The target was a plasmid stabilization system protein from Alphaproteobacteria, or possibly one domain of it: MTEERFEVELTQGAEDDLETIHVYLAEHRSAEAAESLLDAFLEKIHTLERYPDRGSIPKELETLGIREFRQVLLDPYRLIYRVIGSKVFILVIADGRRDMQALLERRLLAR

The starting binder was a nanobody (VHH), numbered here sequentially along its chain: QVQLVESGGGLVQPGGSLRLSCAASGSLEDIIRVGWYRQAPGEQRESVASMYMVGFTFYADSVKGRFTISRDNAKNTVALQMNSLKPEDTAVYYCHALQSRDGKSTNYWGQGTQVTVSS

The predicted pose of the binder on its target:
Amino acid sequence: MTEERFEVELTQGAEDDLETIHVYLAEHRSAEAAESLLDAFLEKIHTLERYPDRGSIPKELETLGIREFRQVLLDPYRLIYRVIGSKVFILVIADGRRDMQALLERRLLAR
Amino acid sequence: QVQLVESGGGLVQPGGSLRLSCAASGSLEDIIRVGWYRQAPGEQRESVASMYMVGFTFYADSVKGRFTISRDNAKNTVALQMNSLKPEDTAVYYCHALQSRDGKSTNYWGQGTQVTVSS
Repeated sequence: MTEERFEVELTQGAEDDLETIHVYLAEHRSAEAAESLLDAFLEKIHTLERYPDRGSIPKELETLGIREFRQVLLDPYRLIYRVIGSKVFILVIADGRRDMQALLERRLLAR
Repeated sequence: QVQLVESGGGLVQPGGSLRLSCAASGSLEDIIRVGWYRQAPGEQRESVASMYMVGFTFYADSVKGRFTISRDNAKNTVALQMNSLKPEDTAVYYCHALQSRDGKSTNYWGQGTQVTVSS
């Protein structure tokens, strides 16, 4: 019997984030480096199938009283996600050295 | 353990097409990426096409628009449709899978299938 697992999905925004990072690294480092980083991202994302609650609450959002998002780290990148029912939605993947306050407000809170 | 078996290689003229197939068996849970690599004599193995289980596909620049990776989950197979073949595509093609279990990632490789493109 397979253990019960959460279904993990990437939003279009997160897919675009991965593609942007991949293209940048392939151009400025190598295709091999870009592939290795993507593998590391997907390994981290895969753990959320079993351990969706492992992530912490992003500090930038917690200070705003917003606690429905979680993050896991692949230094220097941050992967922000939300758990709804039996699904995990990957919403943002970004270099954490950026202005994360503005990025998260724009990507997660603006409509 | 994961076992990968390639088929579909052969000799083809420039401009021709081939379809490679990779059958996977064994413990297939937790595979996060499948793909195709190739290696020409005297060169390093290079990624040709990758498919991530979360929906991404990526292609080497040299094959974009000519090669297509696809997956049949019911049959546990991964295919590489290779169109408009060039002599530069001549290589041994390897099926690859990346499995992530209990915080450990393992690479699995097939034995390879020869593709030869010559006039």

The site was mostly helical. On the target, it combined hydrophobic residues (V8 and L10 in a strand; L18, L38, L42 and I45 in helices) with acidic ones (E15, E19, E35, D39 and E43), along with H22, H46, T47 and the loop residue R5. All structures and binding effects below were predicted, not measured, and may be mistaken.

## Trial 1: S105→E

The binder's S105, in CDR3, hydrogen-bonded to target E43. With glutamate there, predicted affinity was far lower, and the complex could not be modelled reliably. A carboxylate beside the target's E43 and D39 was probably repelled.

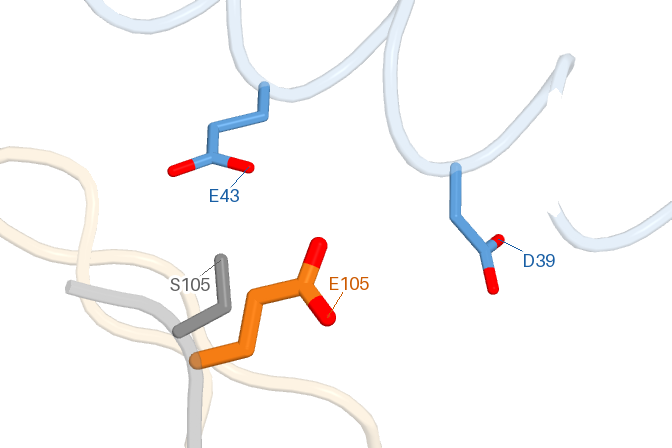
S105→E near target D39 and E43, with the old side chain gray, the new one orange and target residues blue. Throughout, dashed lines are the polar contacts of just the one model drawn; only those that persist from model to model count as bonds in the text.

## Trial 2: R33→H

R33, in the binder's CDR1, lay against target E35 and D39 and formed salt bridges with both. The histidine variant was predicted to bind much worse and had no dependable placement. Shorter and mostly uncharged, histidine probably could not maintain those bridges.

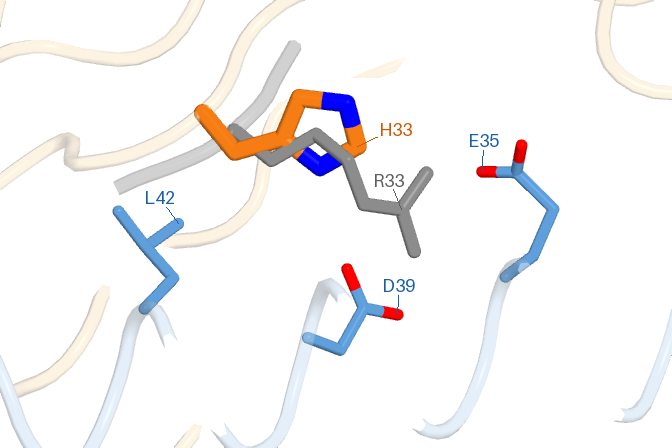
R33→H with target E35, D39 and L42.

## Trial 3: V54→W

The binder's V54, in CDR2, rested on target L10 and L42. Tryptophan was expected to reduce affinity sharply, leaving the binding mode uncertain. The spot was hydrophobic, but apparently too tight for an indole ring.

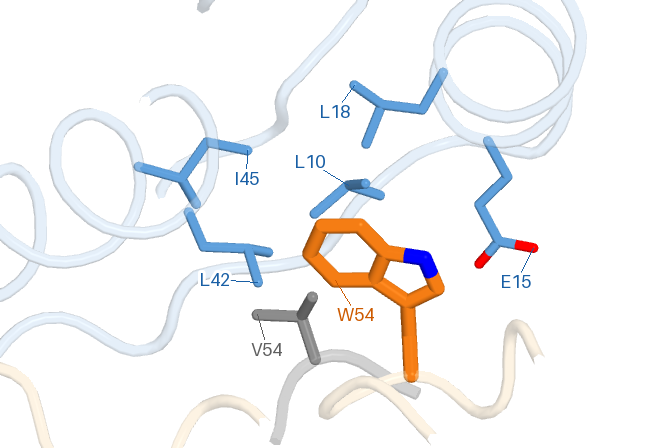
V54→W among target L10, E15, L18, L42 and I45.

## Trial 4: E29→P/Y52→S/S100→L

The binder's E29 (CDR1) grazed target R5, and its S100 (CDR3) grazed target E43 and H46. Its Y52 (CDR2) contacted target L38 and L42 and hydrogen-bonded to D39. The variant was far less likely to bind, by the model, and no clear complex emerged. Proline may have distorted CDR1, but the three effects could not be separated.

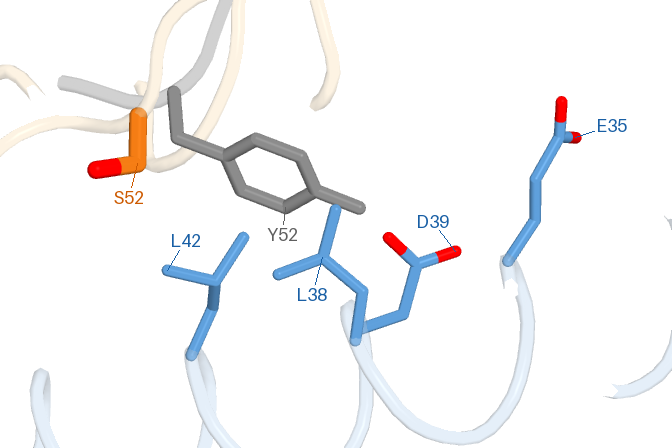
Y52→S with target E35, L38, D39 and L42.

## Trial 5: R33→I/Y52→T/F58→M

This trial replaced the binder's salt-bridging R33, its neighbor at the interface Y52, and F58 in CDR2, which leaned on target H22 and L38. The set was predicted to be strongly deleterious, with no trustworthy docking. Losing the positive charge at 33 was a plausible cause, in line with trial 2.

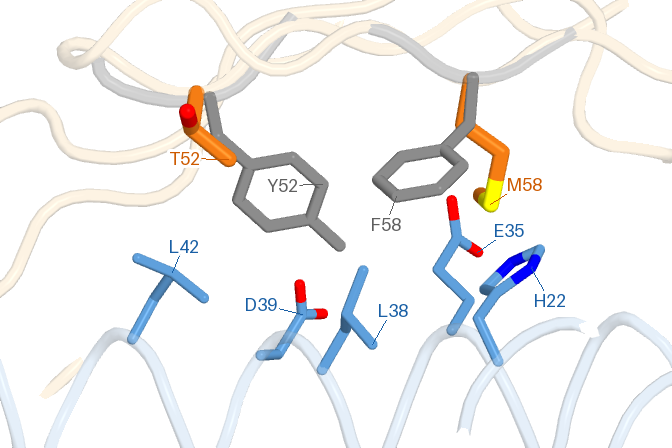
F58→M and Y52→T, laid onto the earlier design's pose, near target H22, E35, L38, D39 and L42.

## Trial 6: E29→S/R33→K/S100→F

The binder's E29 and S100 had only glancing contacts, while R33 bridged target E35 and D39. Predicted affinity was far higher, and this became the best design so far.

K33 kept both salt bridges, F100 settled against target E43 and H46, and S29 made no lasting contact. The binder's F56 also traded target L10 for E19 and L38. Added CDR3 contact, less negative charge facing an acidic surface, or a better fit for lysine could each have helped; none was tested alone.

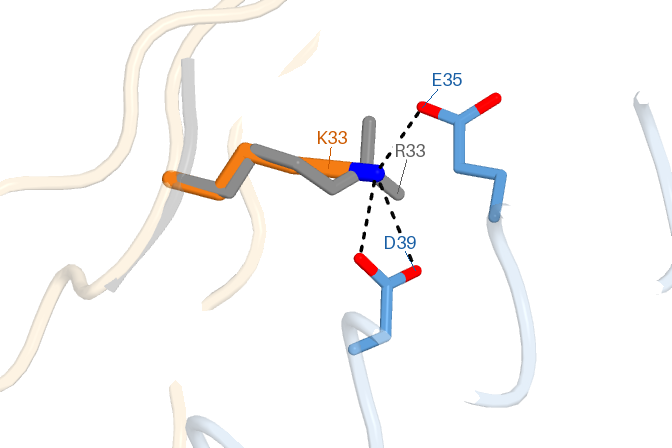
R33→K with target E35 and D39.

## Trial 7: Y52→A

The binder's Y52 covered target L38 and L42 and hydrogen-bonded to D39. The alanine variant was predicted to bind better and was carried forward.

A52 touched only target L42, which the binder's K33 now reached too. The framework residues Y37 and S47 lost their hydrogen bonds to target E35, and binder F56 left target L38. The lost contacts did not explain the gain, though removing a bulky ring may have let the binder seat more comfortably.

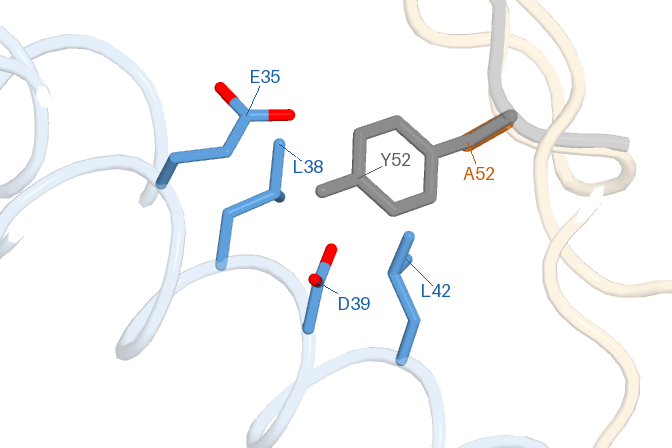
Y52→A with target E35, L38, D39 and L42.

## Trial 8: D30→E

D30, in the binder's CDR1, sat against target H46 and hydrogen-bonded to it, close to the like charge of target E49. The change was predicted to be neutral and was not kept. E30 preserved the H46 contacts and avoided the close approach to E49, suggesting that either acid served here.

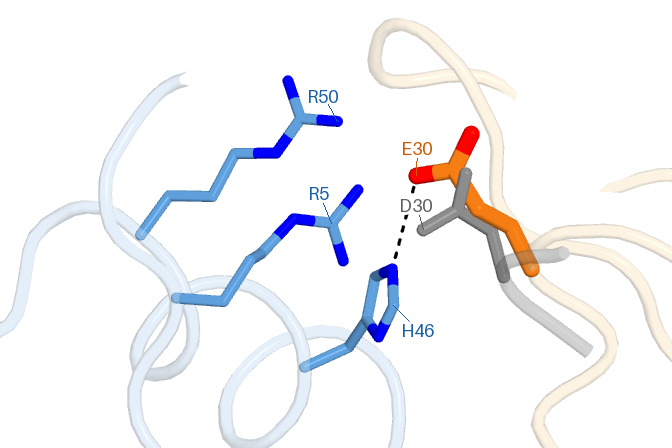
D30→E with target R5, H46 and R50.

## Trial 9: F58→V

The binder's F58 lay on target H22 and L38. Valine was expected to enhance affinity, and it joined the best design so far. V58 retained H22, while binder F56 regained target L38. The smaller side chain perhaps made room for that nearby ring.

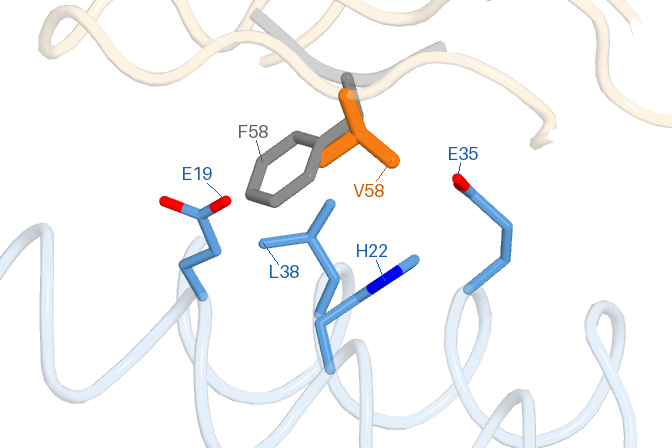
F58→V with target E19, H22, E35 and L38.

## Trial 10: T57→K

T57, in the binder's CDR2, had no consistent contact with the target. Predicted affinity was about the same with lysine, so threonine stayed. K57 made no contact either, and its charge was probably too far from the target's acids to matter.

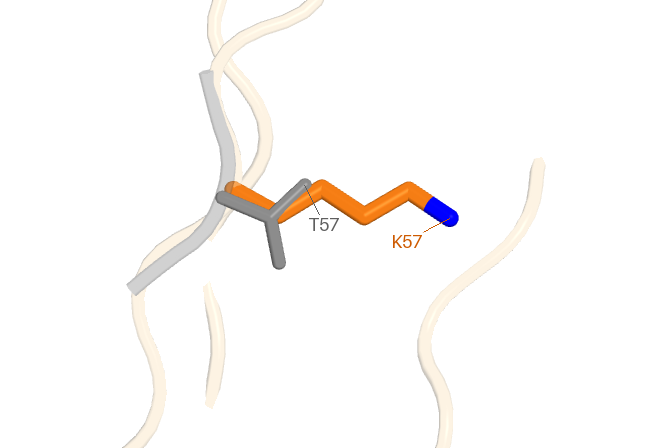
T57→K, with no target residue close enough to draw.

## Trial 11: I32→L/F56→T/S105→A

The binder's I32 (CDR1) nestled against target L42, E43 and H46, and its F56 (CDR2) spanned target E15, L18, E19 and L38. Binder S105 by now only brushed target E43. The variant was predicted to bind far worse and could not be placed with confidence. Losing the broad F56 ring was a likely contributor, although the other changes may also have mattered.

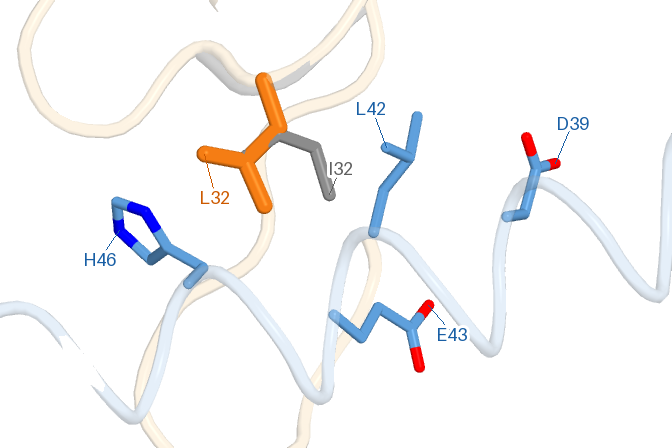
I32→L, laid onto the earlier design's pose, near target D39, L42, E43 and H46.

## Trial 12: V34→M

The binder's V34, in CDR1, did not engage the target. Methionine left predicted affinity essentially unchanged and was not adopted. M34 also stayed clear of the interface, which probably explained the tolerance.

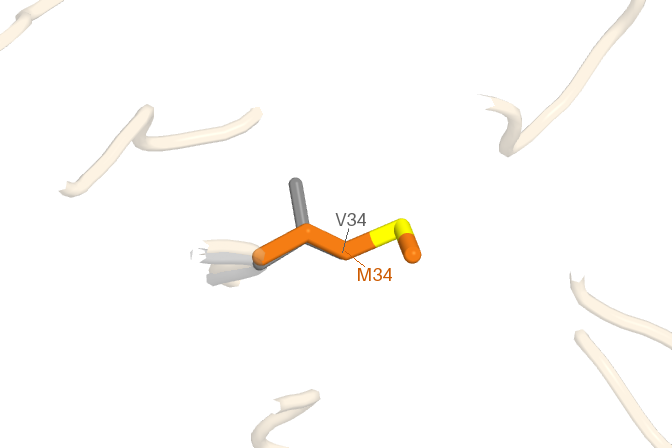
V34→M, with no target residue within drawing range.

## Trial 13: F56→M/L98→F/F100→M

The binder's F56 covered the patch around target L18. In its CDR3, L98 touched target D39, and F100 touched target E43 and H46. By the model, the variant was much less likely to bind. The binder shifted position, and none of the new residues held a stable contact. Reshaping both loops at once may have undone the fit, but no single change could be blamed.

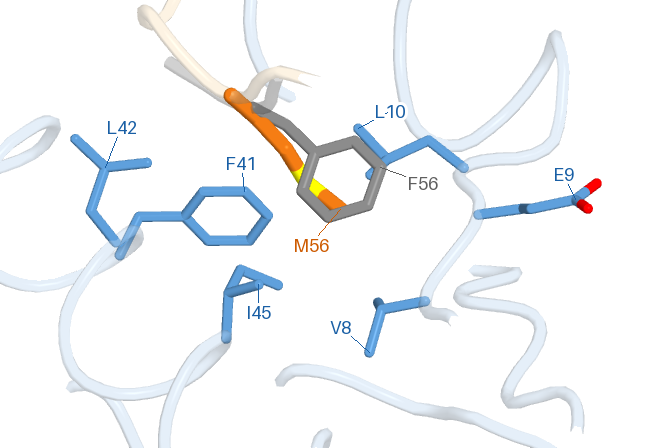
F56→M, with the old binder laid onto the new pose, near target V8, E9, L10, F41, L42 and I45.

## Trial 14: F100→D

The binder's F100 rested against target E43 and H46. Aspartate was predicted to be neutral, and phenylalanine was retained. D100 still touched H46 and added a backbone hydrogen bond to it, while binder S105 recovered its hydrogen bond to target E43. Polar contacts apparently made up for the ring, so an aromatic was not essential here.

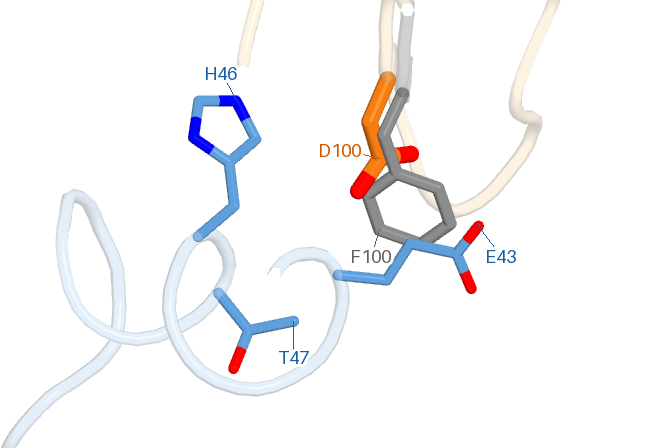
F100→D with target E43, H46 and T47.

## Trial 15: S105→F

The binder's S105 made slight contact with target E43. Phenylalanine was expected to reduce affinity greatly, and no reliable complex was found. Together with trial 1, this suggested limited room at 105, so glutamate's size may have mattered as well as its charge.

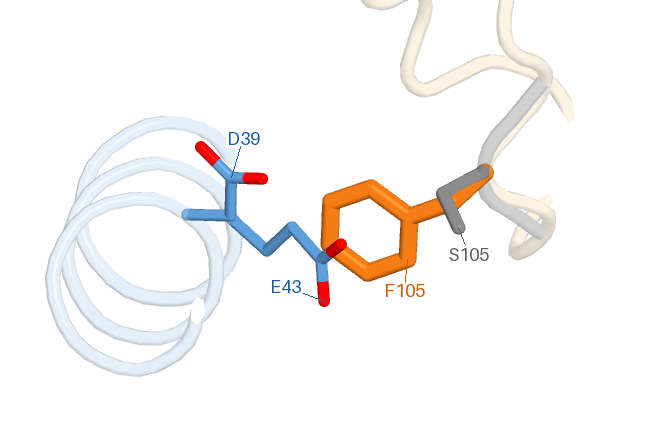
S105→F, laid onto the earlier design's pose, near target D39 and E43.

## Trial 16: D30→L/K33→R/S50→K

The binder's D30 held target H46 and formed a salt bridge with target R5. Its K33 bridged target E35 and D39 and touched L42, and its S50 (CDR2) skimmed target E35. Predicted affinity was far lower, with the binder's placement unresolved. Arginine had formed the same bridges in the starting design, so the likelier causes were the lost polar contacts at 30 or a long cation at 50 crowding position 33.

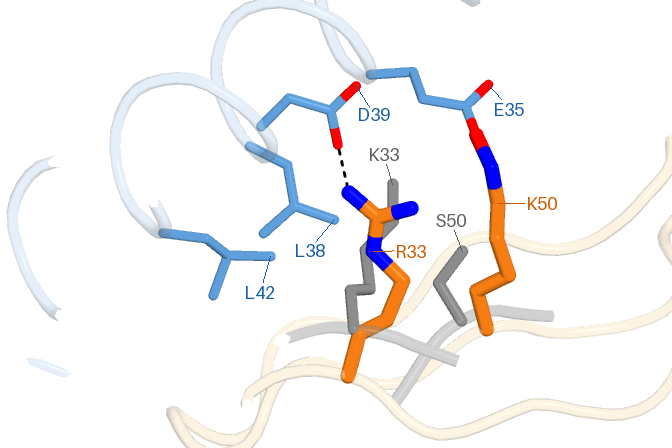
K33→R and S50→K with target E35, L38, D39 and L42.

## Trial 17: I32→W/S50→A/V58→F

The binder's I32 fitted against target L42, E43 and H46, its S50 was marginally near target E35, and its V58 touched target H22. The combination was predicted to be highly deleterious and gave no convincing complex. Restoring F58 reversed an earlier gain, but designs carrying it had still docked, so overcrowding by W32 was the stronger suspect.

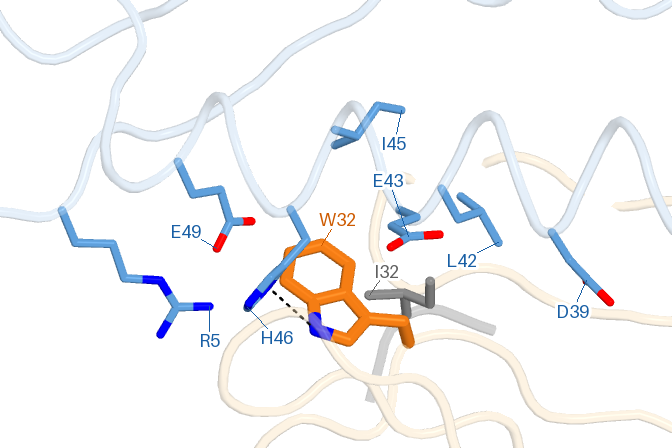
I32→W among target R5, D39, L42, E43, I45, H46 and E49.

## Trial 18: F56→K

The binder's F56 lay across target E15, L18, E19 and L38. The lysine variant was predicted to bind much worse, and its position on the target was uncertain. Despite the nearby glutamates, a positive charge apparently could not replace a ring covering the leucines.

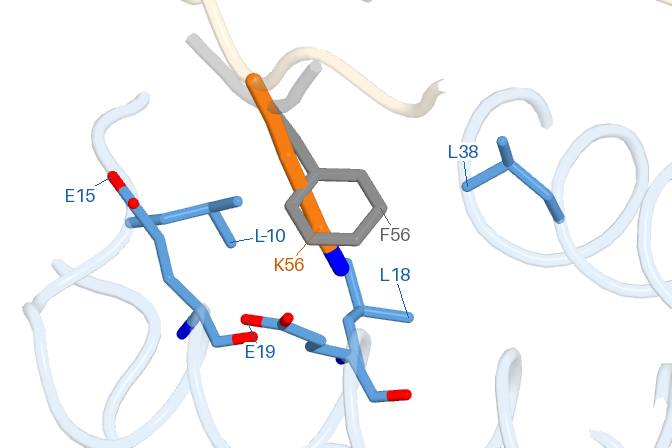
F56→K, laid onto the earlier design's pose, near target L10, E15, L18, E19 and L38.

## Trial 19: F56→I/F100→L/S105→L

Aliphatic side chains replaced the binder's F56 on the target's L18 patch, F100 at target E43 and H46, and S105 at the edge of target E43. The variant was far less likely to bind, by the model, and lacked a credible binding mode. Position 100 had tolerated a very different residue, so the lost ring at 56 and added bulk at 105 seemed the more probable causes.

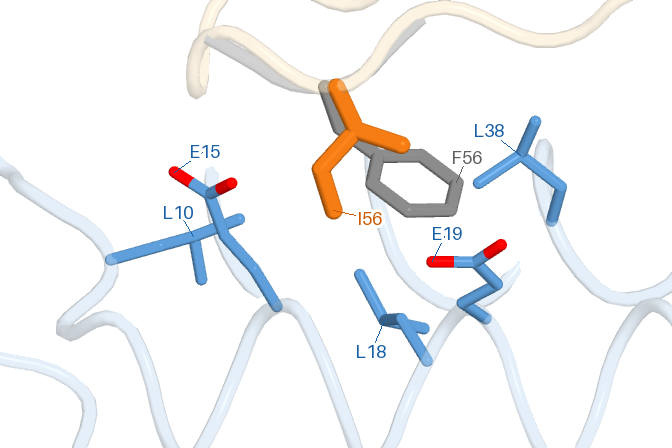
F56→I, laid onto the earlier design's pose, near target L10, E15, L18, E19 and L38.

## Final design

The best design overall came from trial 9 and carried E29→S/R33→K/Y52→A/F58→V/S100→F. It was predicted to bind far better than the start, with a confidently modelled interface.

Its sequence was: QVQLVESGGGLVQPGGSLRLSCAASGSLSDIIKVGWYRQAPGEQRESVASMAMVGFTVYADSVKGRFTISRDNAKNTVALQMNSLKPEDTAVYYCHALQFRDGKSTNYWGQGTQVTVSS

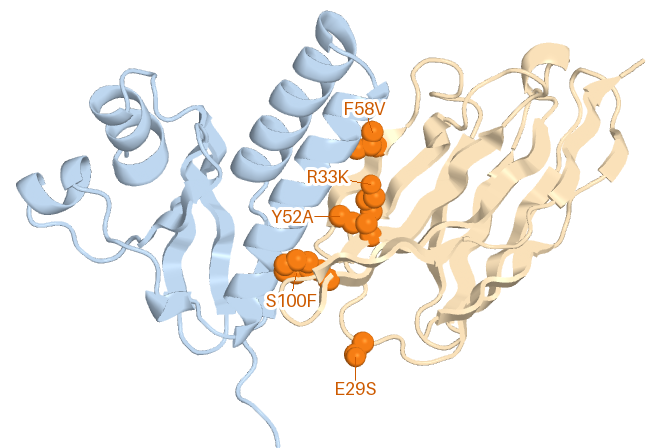
The final complex, with the target pale blue, the binder pale orange and side chains that differ from the start as orange spheres.

## What the target wants

The predictions favored a positive charge at binder position 33, lysine in the final design, to bridge target E35 and D39. They also favored phenylalanine at 56 over target L18 and L38; every variant that replaced it fared far worse, though only lysine was tested alone. Around these anchors, modest hydrophobic side chains suited the binder: I32 and A52 at target L42, V54 at target L10, V58 at target H22 and L98 beside target D39.

Near target H46, either acid served at binder position 30, and phenylalanine or aspartate at 100. Binder positions 34 and 57 lay off the interface, and the changes there gained nothing.

The main things to avoid, by these predictions, were losing the charge at 33 or the ring at 56, and adding bulk at 54, 105 or probably 32. At 52 and 58, trimming a large aromatic raised predicted affinity even though the smaller residue touched less of the target.